Side-chain choices in a minibinder against a Crp/Fnr family regulator

The surface covered by this binder is a long, largely nonpolar stretch of helix, bordered by strands and loops and dotted with charged side chains. It belongs to a Crp/Fnr family transcriptional regulator from Alphaproteobacteria. The binder, a helical protein of 80 residues, lays its first helix along this surface, with further contacts from its second and third. All structures are computed rather than measured, as is every judgment of whether a mutation strengthens binding, weakens it or leaves it alone.

Target sequence: MAKSCGACAVRTTAICSVLDDGTLAGLAAHGLQRRLARGETLERRGDAAQVCANLQSGLMKIASVNAEGDESIVGLAGPGDLIGQPFGGTVEHDLVALTDVTLCVFPQAPFAAAMAGNPAMGALLLRRMIDDLATARRWLVRLGRASAVARVAGLIADIAARLPGAKPGAGFDLPLSRGEIADLLGLTIETVSRQMTRLRAAGVIDLPGGRGIAIRDADALAIAAEARV

Starting binder sequence: GETGDQRVRRRTIEELQPRLFRMLRAMIKMQAEAGSLLVYRELYEHVYGEDAPKDFQATDASINAFVREAVDRYVEPDRQ

Here is the predicted structure of the unmutated complex.
């Protein structure tokens, strides 16, 4: 196995995890390490899909633009996720770094060849897509029942869990603006800010400045995330 | 006006569903051309809760129809 695959933080969780060492070495020979700074775009909607990537560290947003030109976040991608259009065609959404990001990037053709020769790669990707669908369905069921504080608390917890460098109790930058949080949760910016202040006042989180956040009481945060209207 | 909750629901259904349809269709087609119906079978069994038909003939039309129905059934809760 190539040395870069041995040091890959997502080696056991990414789609490559189902490949034997020989097949992985063959695919890894086509892989390139790439870094994106916060705000950089990997792919833009409408581009020809030429690559796919395993996200190794950081967070990215999957975004669309509506008929009025407003951006909205369709989803988030974290470490271990497959990024891009693995089957070619036209890129469906902008993929934009929310933090500094590292990726293992493959040309689409070698990646597709590996998938065609290894049905288990397709099955794993299917299961991850099913998990993403289940998460989206749970969110749709909870619309109208989840209080504003529950939505905000849940998002904070989800993001913290996806940033493996963040330790319990340690501060991290929340990589979304208040507007992006509001858009994602179906709330106003004012409501998001109010619920953040409420959680701080209750000793659940600290807001040390800027986008900084620290989880002070993870159990209370989990309880808040389940609060109902 | 559309409420914030209605906008989130519409975005999730209208942005996720076409993306999922295209990805699943492409994956099943590629695997079928390589001689495997594993992804078709796993999706069928997950969505319908029963063994997939053994006689599925993988064509562009049959894959398209299957994936459209499977995505519609799984993503839209009021159909379940």
């Amino acid at each position: 196995m190539a040395k870069s695959c041995g040091a890959c933080a997502v080696r056991t969780t990414a789609i490559c995890s189902v490949l034997d060492d020989g097949t992985l070495a063959g695919l890894a020979a086509h892989g390139l390490q790439r870094r994106l700074a916060r705000g950089e775009t990997l792919e833009r909607r409408g581009d020809a899909a030429q690559v796919c990537a395993n996200l190794q560290s950081g967070l990215m947003k999957i975004a669309s633009v509506n008929a009025e030109g407003d951006e909205s976040i369709v989803g988030l991608a974290g470490p271990g996720d497959l990024i891009g259009q693995p089957f070619g065609g036209t890129v469906e959404h902008d993929l934009v770094a929310l933090t500094d990001v590292t990726l293992c990037v493959f040309p689409q053709a070698p990646f597709a060849a590996a998938m065609a020769g290894n049905p288990a790669m397709g099955a794993l990707l299917l299961r991850r897509m099913i998990d993403d669908l289940a998460t989206a369905r749970r969110w749709l069921v909870r619309l109208g029942r989840a209080s504003a504080v529950a939505r905000v608390a849940g998002l904070i917890a989800d993001i913290a869990a996806r940033l493996p460098g963040a330790k319990p109790g340690a501060g991290f930058d929340l990589p979304l603006s208040r507007g992006e949080i509001a858009d994602l949760l179906g709330l106003t910016i004012e409501t998001v800010s109010r619920q953040m202040t409420r959680l701080r006042a209750a000793g659940v989180i600290d807001l040390p400045g800027g986008r900084g956040i620290a989880i002070r009481d993870a159990d209370a945060l989990a309880i808040a995330a389940e609060a109902r209207v | 006006g559309e409420t914030g909750d209605q906008r989130v629901r519409r975005r999730t259904i209208e942005e996720l569903q076409p993306r999922l349809f295209r990805m699943l269709r492409a994956m099943i087609k590629m695997q079928a051309e390589a001689g495997s119906l594993l992804v078709y079978r796993e999706l069928y069994e997950h969505v319908y809760g029963e063994d997939a038909p053994k006689d599925f003939q993988a064509t562009d039309a049959s894959i398209n129809a299957f994936v459209r129905e499977a995505v519609d059934r799984y993503v839209e809760p009021d159909r379940q």

Each candidate is made from, and compared with, the parent sequence, meaning the best design so far. Mutations come in pairs, so an outcome belongs to the pair, and any explanation is an inference.

The first candidate, D5F+Q31S, makes the modelled interaction much weaker. In the parent, binder Asp5 forms a salt bridge with target Arg151 and a hydrogen bond to the Gly144 backbone, while binder Gln31 bonds to the backbone of target Met115. Phenylalanine cannot make these polar contacts, and serine has less reach than glutamine. The candidate cannot be placed reliably on the target, so its own contacts are unknown.

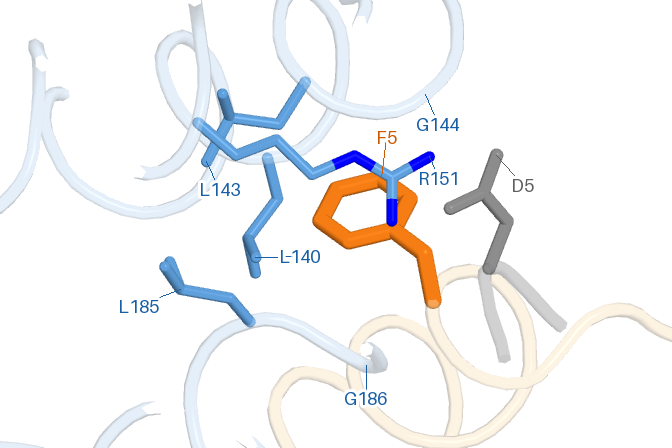
D5F beside target Leu143, Gly144 and Arg151, with the old side chain gray, the new one orange and target residues blue. In every panel, a dashed line is a polar contact in that particular model; some don't hold up in repeat predictions, and the text doesn't count them.

For R7Y+S36E, the predicted effect is negative. Binder Arg7 gives up its salt bridge and backbone hydrogen bond with target Asp183, and the tyrosine rests against target Gly144 instead. Binder Asp5 also loses its contacts, whereas Glu36 touches target Pro119 just as the serine does. The cost probably lies in the disturbed polar contacts near the binder's N-terminus.

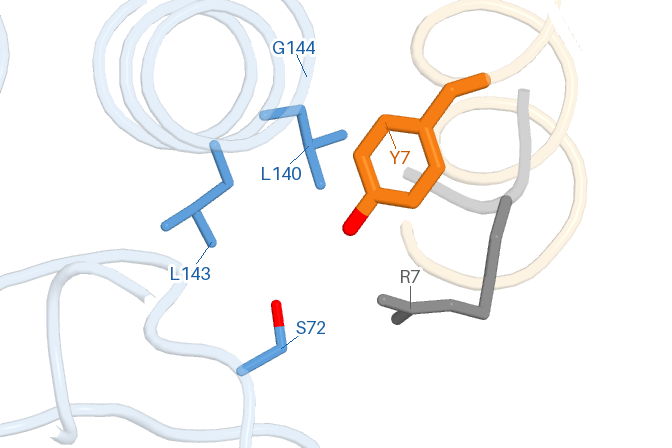
R7Y with target Ser72, Leu140, Leu143 and Gly144, the old binder superposed on the new pose.

With R9F+M30F, the modelled interaction gets far weaker. Binder Arg9 normally bonds to the backbone of target Leu140, and binder Met30 fits among target Phe87, Ala112, Met115 and Ala116. No dependable binding arrangement emerges. The lost hydrogen bond, a rigid ring in place of flexible methionine, or both could be responsible.

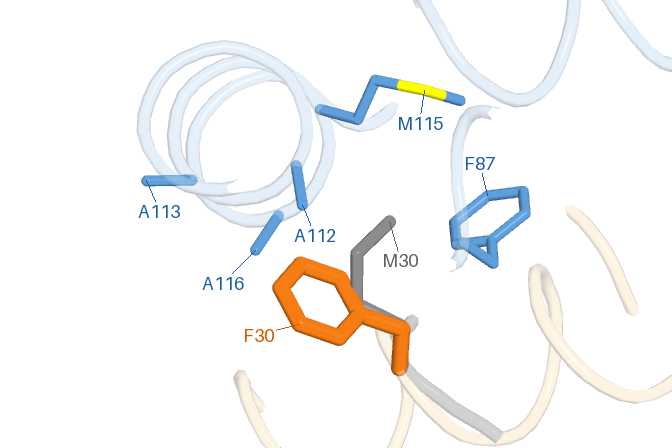
M30F among target Phe87, Ala112, Met115 and Ala116.

V8N+L24I has a strongly negative predicted effect. Binder Val8 only grazes the target around Leu143 and Leu185, and binder Leu24 lies against target Met129. These modest contacts do not explain so large a change, and the candidate's position is uncertain. One possibility is that the first helix suffers, since both replacements favor helices less than the residues they replace.

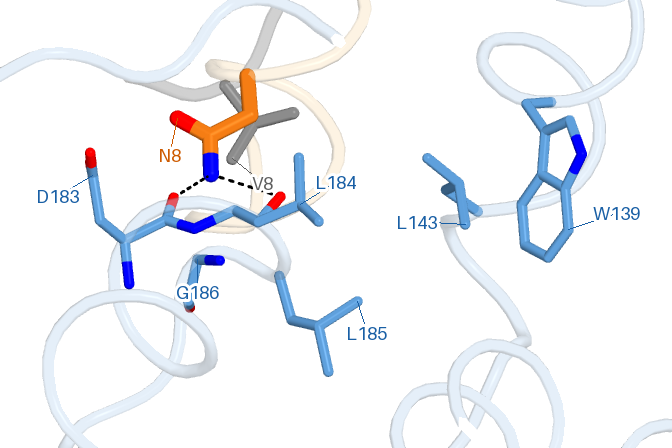
V8N near target Leu143, Asp183, Leu184 and Leu185.

Q31R+E42I also weakens the modelled interaction greatly. It replaces the binder glutamine that bonds to target Met115 and removes the salt bridge from binder Glu42 to target Arg127. Both mutations make the binder more positive, which may be unwelcome near that arginine, but there is no trustworthy complex in which to check this.

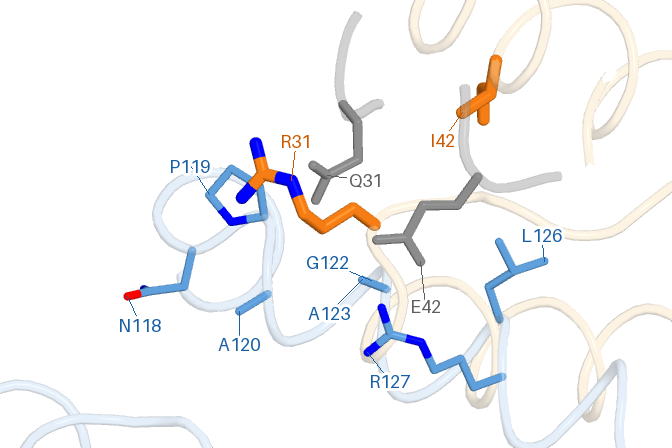
Q31R+E42I laid onto the parent's pose, with target Pro119, Ala123, Leu126 and Arg127.

The predicted effect of T12E+Q31F is strongly negative. Binder Thr12 sits against target Leu140, so glutamate would bring a charge to a nonpolar contact. At binder position 31, phenylalanine adds bulk beside target Pro119 and offers no side-chain hydrogen bond. Either could matter, and the binding geometry is left unresolved.

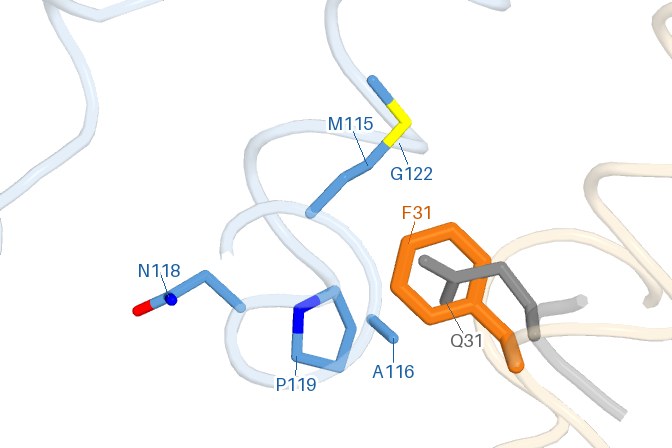
Q31F beside target Met115, Asn118 and Pro119.

R9E+M30Y gives a weaker modelled interaction. Binder Glu9 still touches target Leu140 but lacks the arginine's hydrogen bond. Binder Tyr30 keeps target Phe87 and Met115 as neighbors while losing Ala112 and Ala116. Both aromatic replacements at position 30 thus accompany a decline, suggesting a site too shallow for a ring, although both candidates also lose binder Arg9.

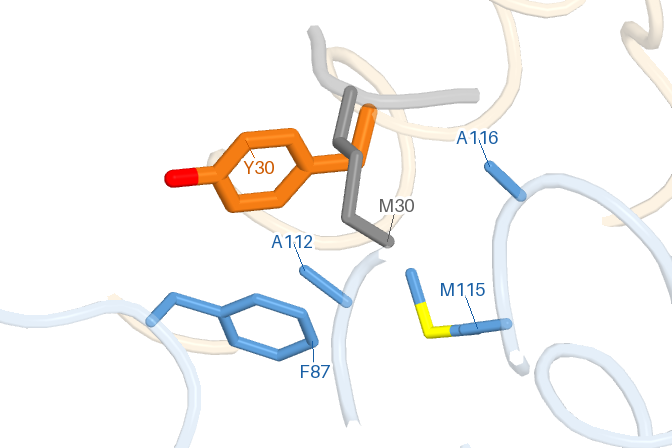
M30Y with target Phe87, Ala112, Met115 and Ala116.

With M30L+Y74L, the modelled interaction gets much stronger. Binder Leu30 touches target Phe87 and Ala112, only part of the methionine's site. Binder Tyr74 lies against target Leu133 and bonds through its backbone to Arg137, whereas Leu74 merely brushes both. Binder Asp5 and Arg11 also lose hydrogen bonds to the target backbone, so the contacts do not explain the gain. Leucine may stabilize the helices or fit with less strain. This candidate becomes the parent sequence.

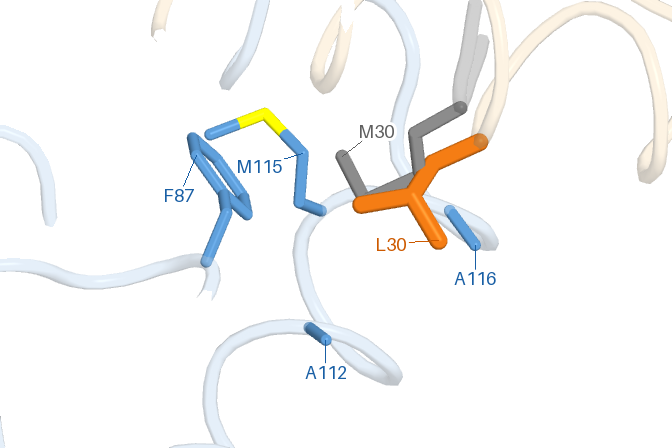
M30L among target Phe87, Ala112, Met115 and Ala116.

For E15D+M27D, the predicted effect is sharply negative. In the parent, binder Met27 nestles among target Phe87, Gly122, Leu125 and Leu126, where burying an aspartate should be costly. Shortening binder Glu15 may also break its hydrogen bonds to target Ser64 and His93. The candidate has no reliable placement to confirm either idea.

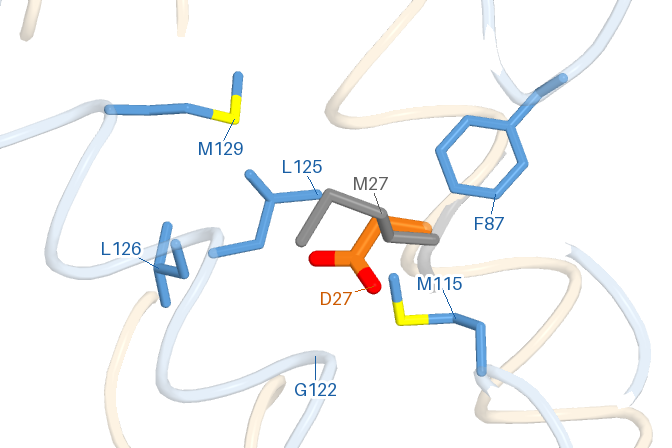
M27D laid onto the parent's pose, with target Phe87, Gly122, Leu125 and Leu126.

R11L+L16V weakens the modelled interaction. Binder Arg11 bonds to target Ser72 and holds Asp183 through both a salt bridge and a backbone hydrogen bond, while leucine scarcely reaches the serine. Binder position 16 stays at the fringe of target Leu133 with either side chain. Elsewhere, binder Arg19 gains a hydrogen bond and Gln31 loses one, leaving the missing arginine as the likelier cause.

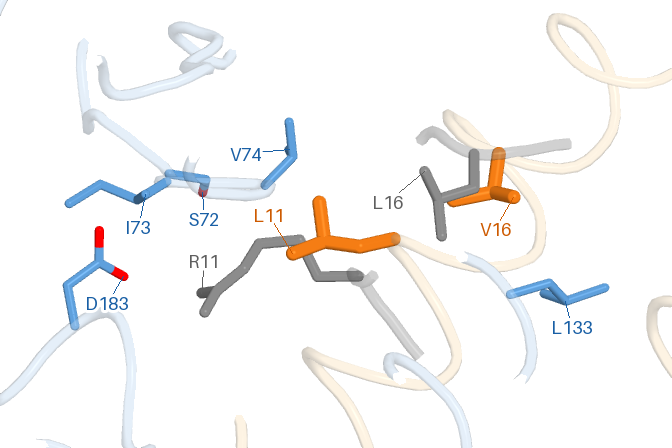
R11L+L16V with target Ser72, Leu133 and Asp183.

M23F+H46Y has a negative predicted effect. Binder Phe23 retains the methionine's contacts with target Pro86, Phe87 and Met129 and adds Leu125, while binder Tyr46, like histidine, meets target Ile130. However, binder Met27 and Leu38 part from target Leu126 and Ala123, respectively. Larger side chains may hold their neighbors away from the surface, a cost apparently not repaid by a new backbone hydrogen bond from binder Leu74.

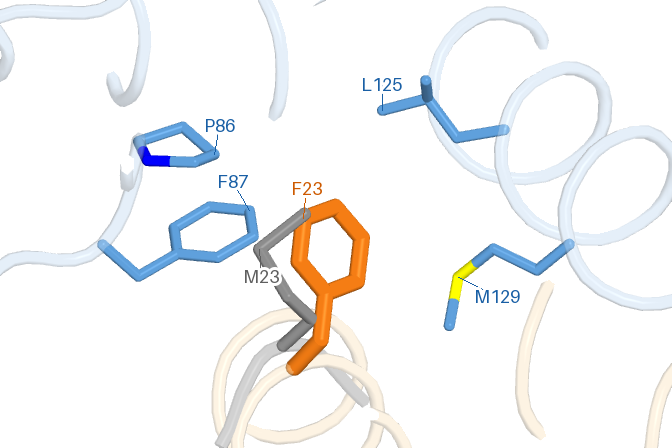
M23F among target Pro86, Phe87, Leu125 and Met129.

The predicted effect of D5Y+E42L is positive. Binder position 5 trades its salt bridge with target Arg151 for contacts with Leu140, Leu143 and Gly144 and a hydrogen bond to the Leu140 backbone. Tyrosine plausibly suits this patch by pairing a ring with a hydroxyl, which the earlier phenylalanine lacks. Binder Glu42 hardly engages the target in this parent, so leucine sacrifices little in settling against target Ala123. Both mutations pass into the parent sequence.

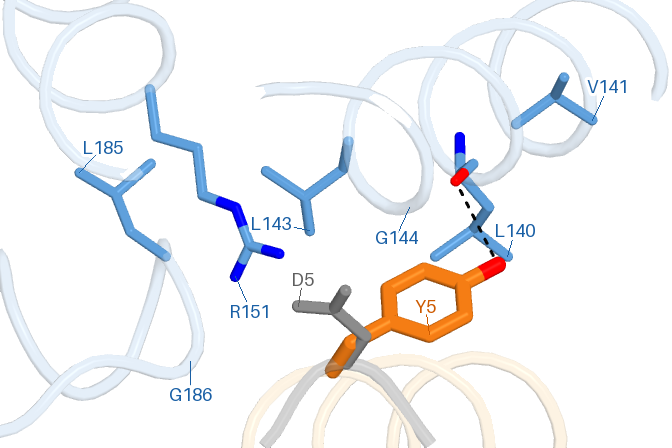
D5Y beside target Leu140, Leu143, Gly144 and Arg151.

R22D+L42F makes the modelled interaction far weaker. The salt bridge between binder Arg22 and target Glu92 gives way to two negative charges close together. Binder Phe42 touches target Ala123 as the leucine does, so repulsion is the more evident explanation, though a cost from the ring cannot be excluded.

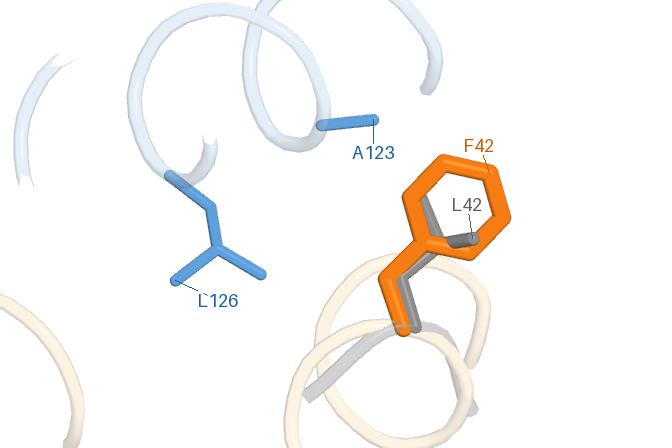
L42F next to target Ala123 and Leu126.

With E15S+D78L, the modelled interaction gets stronger. Binder Glu15 rests against target His93 in this parent, and the smaller serine meets Val74 instead. Binder Asp78 has no lasting contact, whereas Leu78 lies against target Arg137 and Leu140, plausibly extending the nonpolar interface along the third helix. Binder Arg19 also gains a bond to the backbone of target Gly84, and binder Leu20 reaches target Leu133. The pair is carried forward.

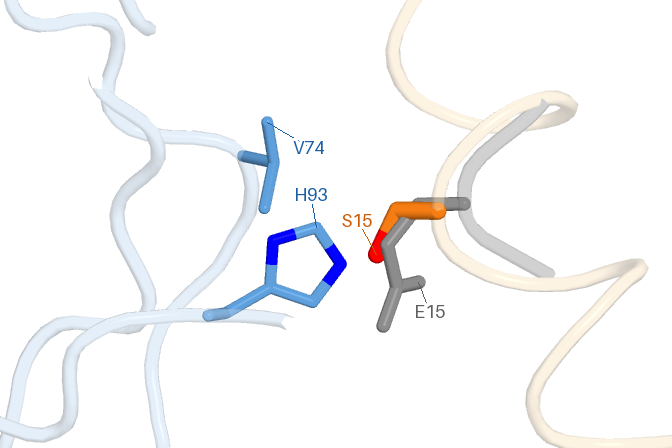
E15S with target Val74 and His93.

S36N+P77E leaves the modelled interaction essentially unchanged. Binder Asn36 keeps the serine's contact with target Pro119. Binder Glu77 engages target Arg137 less than the proline does and forms no salt bridge, so nearby opposite charges need not pair. Binder Gln31 loses its hydrogen bond, made in this parent to the backbone of target Pro119, without an evident net cost. The parent sequence is retained.

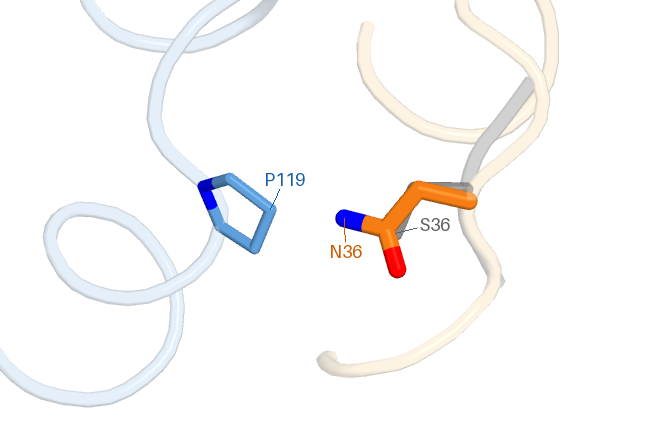
S36N beside target Pro119.

For Q31L+L42Q, the predicted effect is about neutral. Binder Leu31 gives up the glutamine's hydrogen bond but touches both target Met115 and Pro119, while binder Gln42 only skims target Ala123. Binder Leu38 picks up that alanine, and binder Met27 and Leu30 shed some contacts. Gains and losses seem to cancel, and neither mutation is kept.

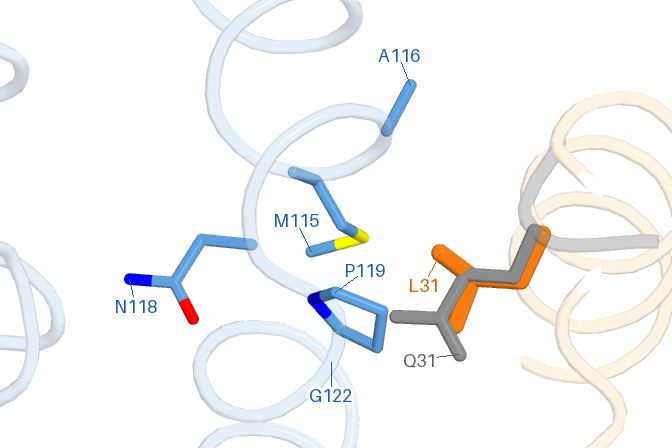
Q31L near target Met115, Pro119 and Gly122.

The best design overall carries D5Y+E15S+M30L+E42L+Y74L+D78L. Its modelled interaction is much stronger than that of the starting binder, and its interface is predicted with confidence.

Final binder sequence: GETGYQRVRRRTIESLQPRLFRMLRAMIKLQAEAGSLLVYRLLYEHVYGEDAPKDFQATDASINAFVREAVDRLVEPLRQ

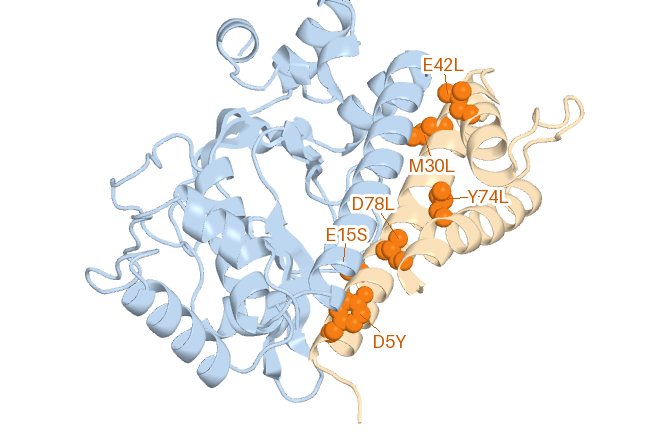
The whole final complex, with the target pale blue, the binder pale orange and side chains that differ from the start as orange spheres.

Against this target, the predictions favor an aliphatic core on the binder's first helix. Binder Leu20, Met23, Leu24, Met27 and Leu30 cover the patch around target Phe87, Met115, Leu125, Met129 and Leu133. Candidates with a ring at binder position 23 or 30, or an acid at 27, all fare worse. Leucines at binder positions 42, 74 and 78 belong to favorable pairs and extend coverage from the other helices.

Around that core, the predictions favor keeping binder Arg11 and Arg22 opposite target Asp183 and Glu92, and candidates replacing binder Arg7 or Arg9 also decline. Tyrosine at binder position 5 suits the patch at target Leu140, and a small serine serves at binder position 15. Binder position 31 keeps glutamine and tolerates leucine in one pairing, while serine, arginine and phenylalanine appear only in strongly unfavorable pairs.

No mutation is tested alone, so these preferences remain tentative. Taken together, the predictions favor aliphatic side chains at the center and arginines facing the target's acids, while disfavoring extra bulk in the core, charges on nonpolar contacts and an acid facing target Glu92.